# Designing a minibinder against a MerR family regulator

The target, a bacterial MerR family transcriptional regulator: MKIGELGRHTGLAPSAIRYYERLGLLPAPDRTSGQRRYSDDAYHRVLLVRFASDMGFSLGEIKLFLNGLRDEAPIGARWKALANSKIKEVEATIRRARRLKSLLEHLLECRCLSLRICVQRLSLSPDMRLVGQRQPAQDRARRTNRGRPVRTSSERRGR

The starting binder, 92 residues long: GFTRADFERFRKTEPGQLLEFIWEELRDNGGRPSAEDAEGYRELLSENLGLPREEAEAVVQDLIDQAEKTDEPPLFHSEILRNLYRRAEARQ

The two are predicted to dock like this:
Amino acid sequence: MKIGELGRHTGLAPSAIRYYERLGLLPAPDRTSGQRRYSDDAYHRVLLVRFASDMGFSLGEIKLFLNGLRDEAPIGARWKALANSKIKEVEATIRRARRLKSLLEHLLECRCLSLRICVQRLSLSPDMRLVGQRQPAQDRARRTNRGRPVRTSSERRGR
Amino acid sequence: GFTRADFERFRKTEPGQLLEFIWEELRDNGGRPSAEDAEGYRELLSENLGLPREEAEAVVQDLIDQAEKTDEPPLFHSEILRNLYRRAEARQ
Repeated sequence: MKIGELGRHTGLAPSAIRYYERLGLLPAPDRTSGQRRYSDDAYHRVLLVRFASDMGFSLGEIKLFLNGLRDEAPIGARWKALANSKIKEVEATIRRARRLKSLLEHLLECRCLSLRICVQRLSLSPDMRLVGQRQPAQDRARRTNRGRPVRTSSERRGR
Repeated sequence: GFTRADFERFRKTEPGQLLEFIWEELRDNGGRPSAEDAEGYRELLSENLGLPREEAEAVVQDLIDQAEKTDEPPLFHSEILRNLYRRAEARQ
């Protein structure tokens, strides 16, 4: 398919597709008649790149991951370390989401006259503390989190 | 200030690679990107470098203006490059 069609199917501007190609995230397209022609493999790679980027991977991390999945590429220690680190980040995100969900469920059951009073009562619970007095959850790898913490594309777009 | 050695280090970073990509595309079309491509460049800057939209617009416009006037890779004497370089250093 041509770059414009690939862009429409994936929701990417042609310039982003070309940038992915430049970074080696996509297979080289056919250039018959001087026009880029992308395969179904390229389409599925774009979807995978978008999914991983939405989950908070940098394009450099995605490239390392994709290169480790080639049929003939051995799984290296650097690839395994990346995967393990990302699993830990995802687990932390799940824990935070579960805590938020529990808080919201509790507030919906609360008969308090104001949200402020409800939150004050919850701050006394060890399992549902909202007070930002806990030690900062800042990671020691601030480089990986400053512009691109483990966040979805919506967090990057809206926040 | 910003030396050639600083430029060579910068172009190996993710911000530098993205800026060089945009520059090369603009040079190839004489500084006349389609509206779709210009928006795509702004989106790439916002998503990958975290630039606010106004800053991404300024970067793209600066690169367009340079591509209209020279075929040389941008050796940024501008505050735009200096600011991006300082941000990259501060992350380390």

The site is a largely helical patch around target Ser15, Arg18, Tyr19 and Arg22, met by binder helices 2 and 3. All structures and changes in binding here are computed, and none is confirmed by measurement. Each round makes substitutions in the parent sequence, the best binder so far.

## The tyrosine patch and its rim

Round 1. What does p.Gln17Trp/p.Phe21Trp/p.Gly40His do?

Prediction: Predicted affinity falls sharply, and no reliable complex emerges. In the parent, Phe21 lies against target Arg18, Tyr19 and Arg22, while Gln17 and Gly40 only graze the target. Three larger side chains may crowd the interface.

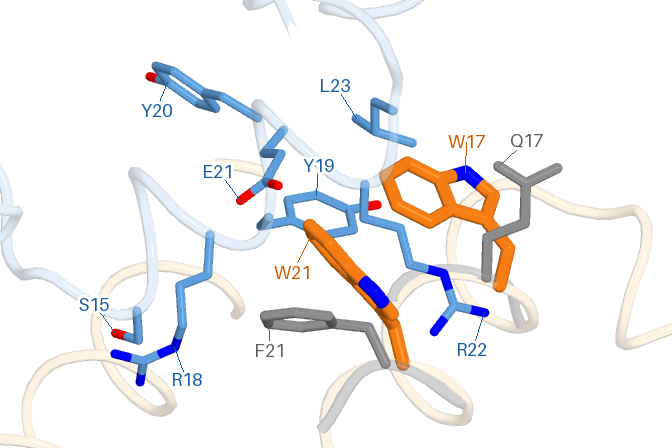
The p.Gln17Trp/p.Phe21Trp substitutions, overlaid on the parent's pose near target Arg18, Tyr19 and Arg22, with old side chains gray, new ones orange and target residues blue. In every panel, a dashed line is a polar contact in that particular model; the text follows the consensus of the predictions, so the two can differ.

Round 2. How does p.Leu44Tyr/p.Asn48Leu fare?

Prediction: It is predicted to impair binding. Tyr44 keeps leucine's contact with target Tyr19 but loses Ala16, and Leu48 gives up a faint touch on target Leu59. The ring may fit less well than leucine.

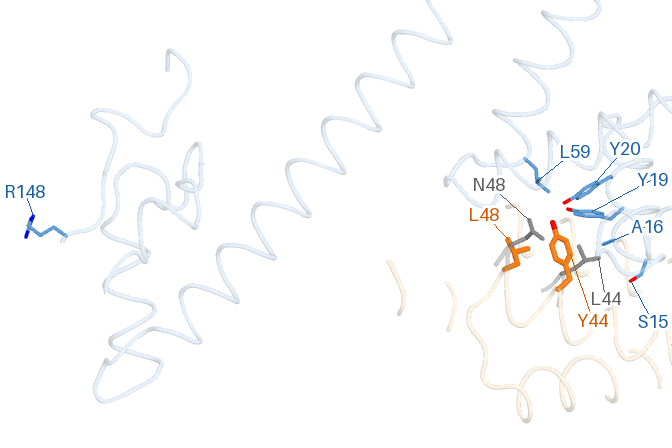
The p.Leu44Tyr/p.Asn48Leu substitutions near target Ala16, Tyr19 and Leu59.

Round 3. What follows from p.Glu47Arg/p.Asn48His?

Prediction: Predicted affinity rises, and this becomes the parent sequence. Where Glu47 made no lasting contact, Arg47 rests on target Ser53 and forms a salt bridge with Asp54, despite the nearby positive Arg50. His48, whose ring can both pack and hydrogen-bond, does both with target Tyr20 and also meets Leu59. The binder shifts, bringing its Leu44 onto target Tyr20 and its Glu14 onto target Leu59. The broader interface probably explains the gain.

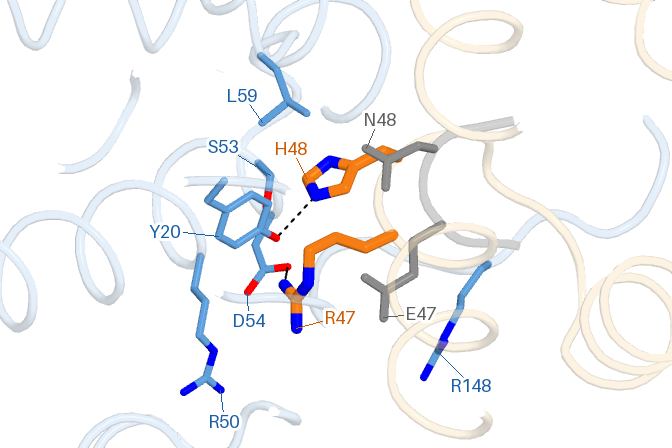
The p.Glu47Arg/p.Asn48His substitutions near target Tyr20, Ser53, Asp54 and Leu59.

Round 4. What is the effect of p.Leu44Ile/p.His48Val?

Prediction: The variant is predicted to bind more weakly. Ile44 retains target Ala16 and Tyr19, and Val48 retains Leu59, but both lose Tyr20. Valine also has no polar group to replace histidine's hydrogen bond.

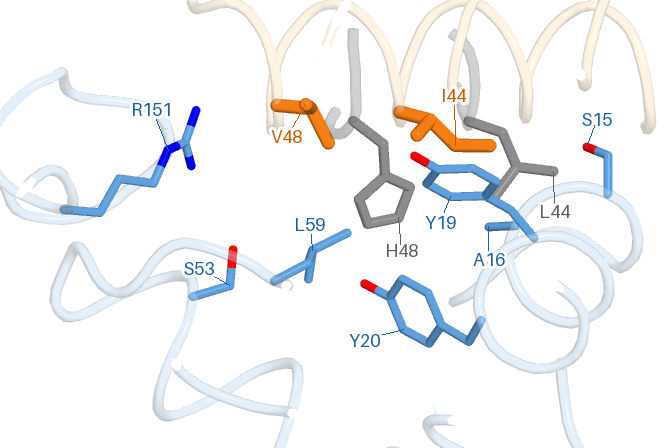
The p.Leu44Ile/p.His48Val substitutions around target Tyr19, Tyr20 and Leu59.

## Around target Ser15 and Arg18

Round 5. What does p.Glu36Arg/p.Asn83Arg change?

Prediction: Predicted affinity holds about level, so the parent stays. Arg36 adds target Ala13 to the existing Pro14 contact, apparently to little effect. Binder position 83 engages nothing on the target either way.

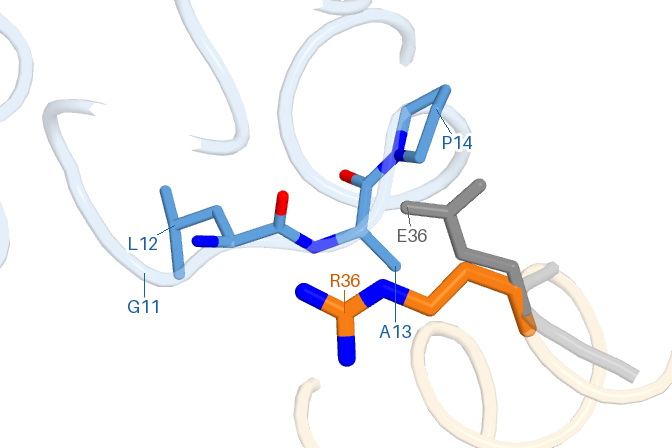
The p.Glu36Arg substitution beside target Ala13 and Pro14.

Round 6. Where does p.Glu25Ser/p.Asp37Gln/p.Tyr41Asp land?

Prediction: It comes out behind in the prediction. Binder Glu25 and Asp37 both form salt bridges with target Arg18, which their neutral replacements cannot. Gln37 also loses aspartate's hydrogen bonds with target Ser15. Asp41 bonds to that serine, where tyrosine packed, but this seems too little compensation.

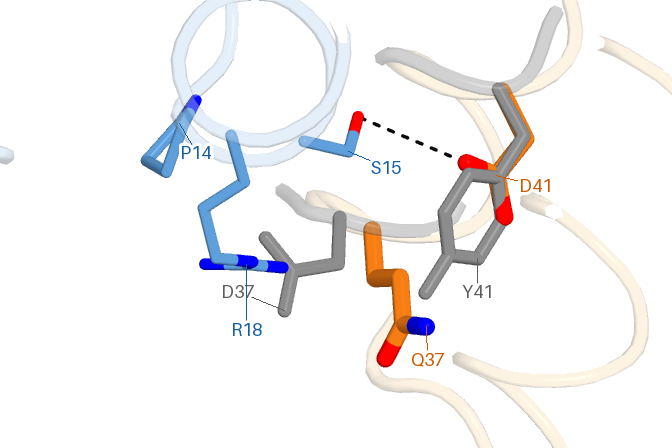
The p.Asp37Gln/p.Tyr41Asp substitutions near target Ser15 and Arg18.

Round 7. What happens with p.Glu36Asp/p.Asp37Tyr?

Prediction: Predicted affinity decreases. The shorter Asp36 no longer rests on target Pro14. Tyr37 covers target Pro14 and Ser15 but forfeits a hydrogen bond and the Arg18 salt bridge, suggesting that packing is a poor trade for charge here.

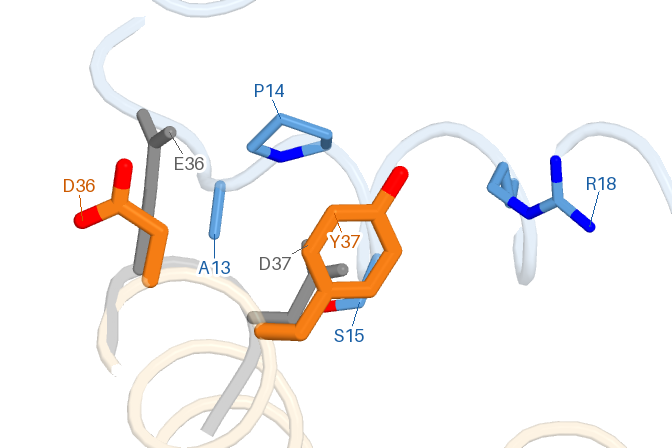
The p.Glu36Asp/p.Asp37Tyr substitutions near target Pro14, Ser15 and Arg18.

## Along binder helices 2 and 3

Round 8. How does the binder respond to p.Glu14Pro/p.Phe21Leu/p.His48Pro?

Prediction: It falls far behind in the prediction, with no dependable docking arrangement. The side chains that met target Leu59 and Tyr20 are gone, as is the ring against Tyr19. Proline also lacks the amide hydrogen that helices rely on, so both helices may be distorted.

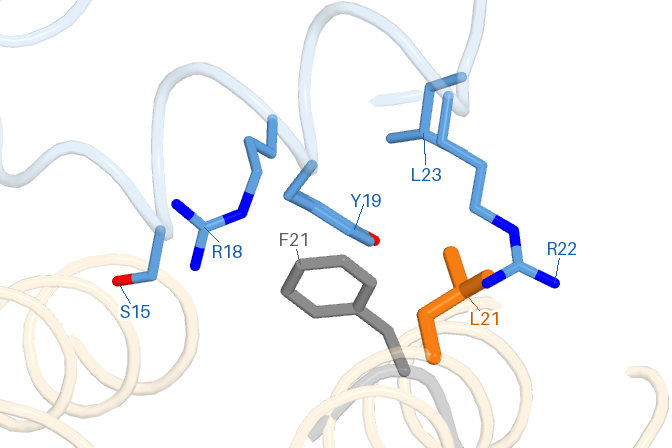
The p.Phe21Leu substitution beside target Arg18, Tyr19 and Arg22.

Round 9. What comes of p.Gln17Leu/p.Ala38Ile?

Prediction: Predicted binding is essentially unchanged, and neither substitution is kept. Leu17 makes a hydrophobic contact with target Leu23, which glutamine only brushed, while position 38 stays clear of the target. Extra packing at this edge seems to add little.

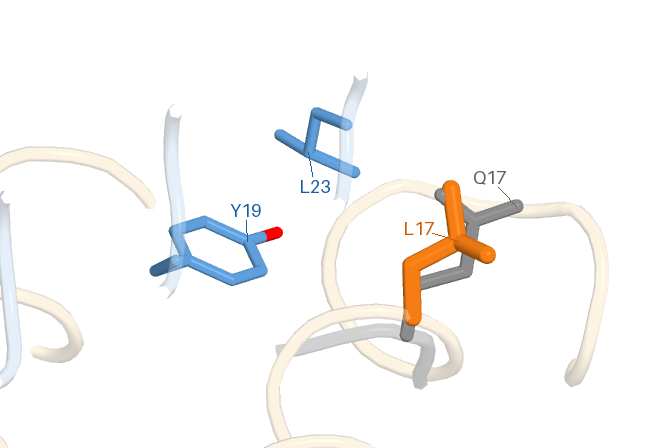
The p.Gln17Leu substitution near target Tyr19 and Leu23.

Round 10. What does p.Phe2Pro/p.Glu36Arg/p.Glu43Tyr do?

Prediction: It is predicted to improve binding, and all three substitutions enter the parent sequence. Tyr43 lays its ring on target Leu12, which glutamate scarcely reached. Arg36 packs against target Ala13 and Pro14 and now hydrogen-bonds to the Leu12 backbone. Binder Arg47 no longer sits near the like-charged target Arg50, though binder Glu14 loses its bond to target Leu59.

Since Arg36 brought no gain in round 5, Tyr43 or the combination is a plausible cause. Pro2, in a binder loop, makes no target contact, but an indirect effect cannot be excluded.

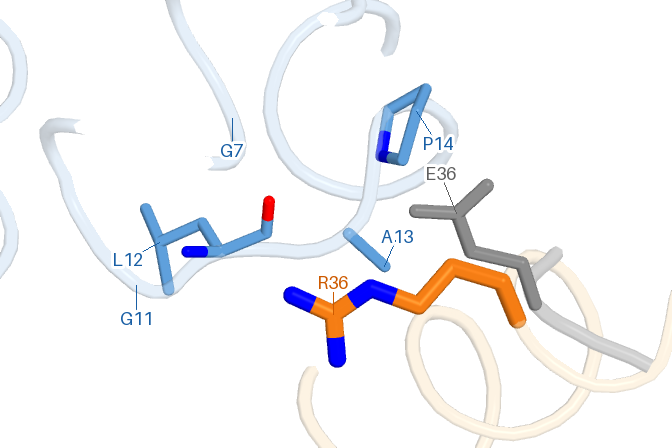
The p.Glu36Arg substitution beside target Leu12, Ala13 and Pro14.

Round 11. How does p.Glu25Trp/p.His48Val compare?

Prediction: Predicted affinity falls. Uncharged Trp25 cannot pair with target Arg18, and Val48 loses target Tyr20, as does binder Leu44. A new bond from binder Glu14 to the target Gly60 backbone apparently cannot offset this.

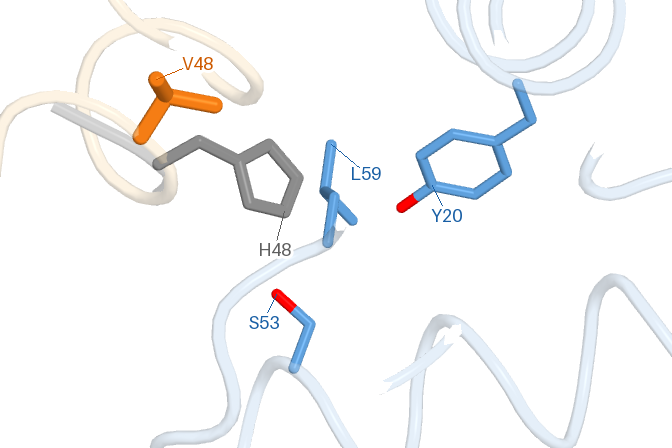
The p.His48Val substitution near target Tyr20 and Leu59.

## The interface core and its surroundings

Round 12. What is expected of p.Leu26Ala/p.Arg42Tyr?

Prediction: Predicted affinity is about the same, and the parent stands. Neither position engages the target before or after. Binder Arg36 loses its hold on target Leu12 and Ala13, hinting that those contacts are dispensable.

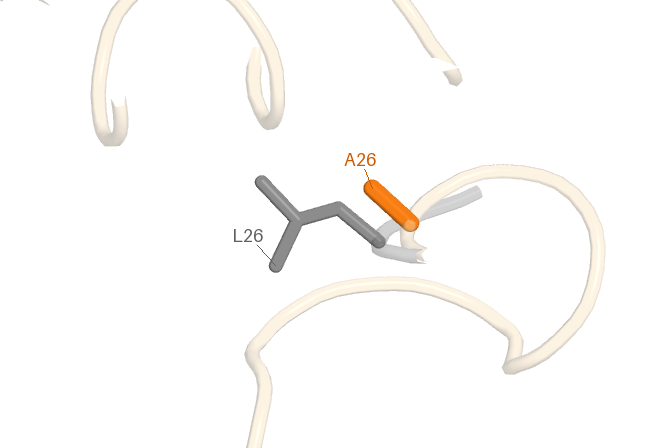
The p.Leu26Ala substitution, with no target residue close enough to draw.

Round 13. What follows from p.Arg36Phe/p.Asp37Glu/p.Leu44Gln?

Prediction: The variant is predicted to bind far more weakly. Phe36 keeps only target Pro14. Glu37 preserves the charge yet loses both target Ser15 and Arg18, so length probably matters too. Polar Gln44 bonds to the target Ala16 backbone but abandons Tyr19 and Tyr20.

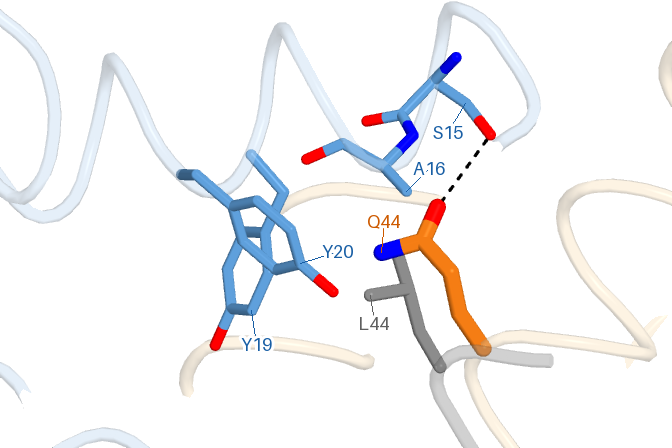
The p.Leu44Gln substitution near target Ala16, Tyr19 and Tyr20.

Round 14. How does p.Leu18Ala/p.Leu44Glu fare?

Prediction: Predicted affinity decreases steeply. Both new residues still touch target Tyr19, but Ala18 loses a backbone hydrogen bond to it, and Glu44 loses Ala16 and Tyr20. The binder shifts, gaining contacts at target Leu59 and Gly60 while losing those of binder Tyr43 with Leu12 and Arg47 with Ser53, plus the His48 hydrogen bond. Shrinking one leucine and charging the other probably unsettles the hydrophobic center.

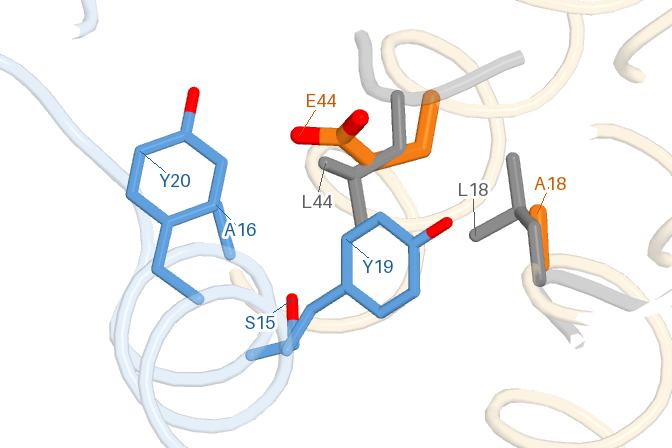
The p.Leu18Ala/p.Leu44Glu substitutions around target Ala16, Tyr19 and Tyr20.

Round 15. What does p.Leu26Ala/p.Glu89Leu change?

Prediction: It draws about level in the prediction and is not retained. Both positions, in binder helices 2 and 5, remain out of contact with the target.

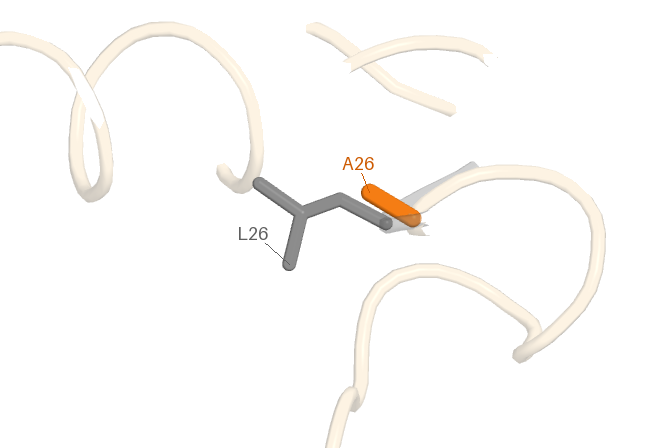
The p.Leu26Ala substitution, with no target residue within drawing range.

Round 16. What happens with p.Phe21Val/p.Arg36Asn/p.Leu44Phe?

Prediction: It is predicted to impair binding severely, and no trustworthy complex forms. Valine offers target Tyr19 much less surface than Phe21, Asn36 lacks arginine's reach, and Phe44 may crowd the target tyrosines. Their separate effects are unknown.

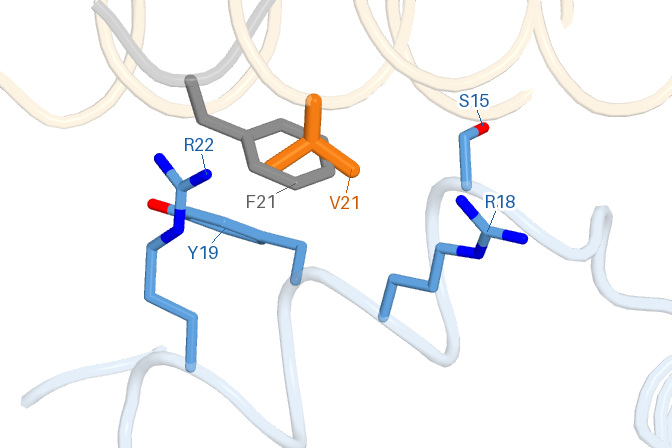
The p.Phe21Val substitution beside target Arg18, Tyr19 and Arg22.

## What this target wants

The best design comes from round 10 and carries p.Phe2Pro/p.Glu36Arg/p.Glu43Tyr/p.Glu47Arg/p.Asn48His. Its modelled interface is confident, and its predicted affinity is far above the starting binder's.

Its sequence: GPTRADFERFRKTEPGQLLEFIWEELRDNGGRPSARDAEGYRYLLSRHLGLPREEAEAVVQDLIDQAEKTDEPPLFHSEILRNLYRRAEARQ

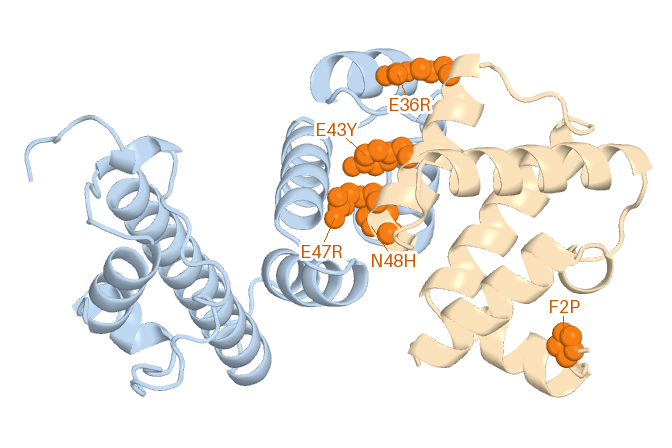
The final complex, with the target pale blue, the binder pale orange and side chains that differ from the start as orange spheres.

No substitution was tried alone, so these lessons are inferences. At the center, the predictions favor hydrophobic binder residues Leu18, Phe21 and Leu44 around target Tyr19, with His48 packing against and hydrogen-bonding to target Tyr20. They favor acids facing the target's arginines: Glu25 and the short Asp37 at Arg18, and the never-varied Glu24 at Arg22. Binder Asp37 and Tyr41 also hold target Ser15. At the edges, the favored design places Tyr43 and Arg36 on the target's Leu12–Pro14 stretch and Arg47 on target Ser53.

The predictions argue against removing the acids that meet target Arg18, putting proline in the contacting helices, or replacing binder Phe21, Leu44 or His48. Every variant lacking Phe21 fails to dock convincingly, and every one lacking Leu44 comes out behind, whether the replacement is aromatic, branched, polar or charged.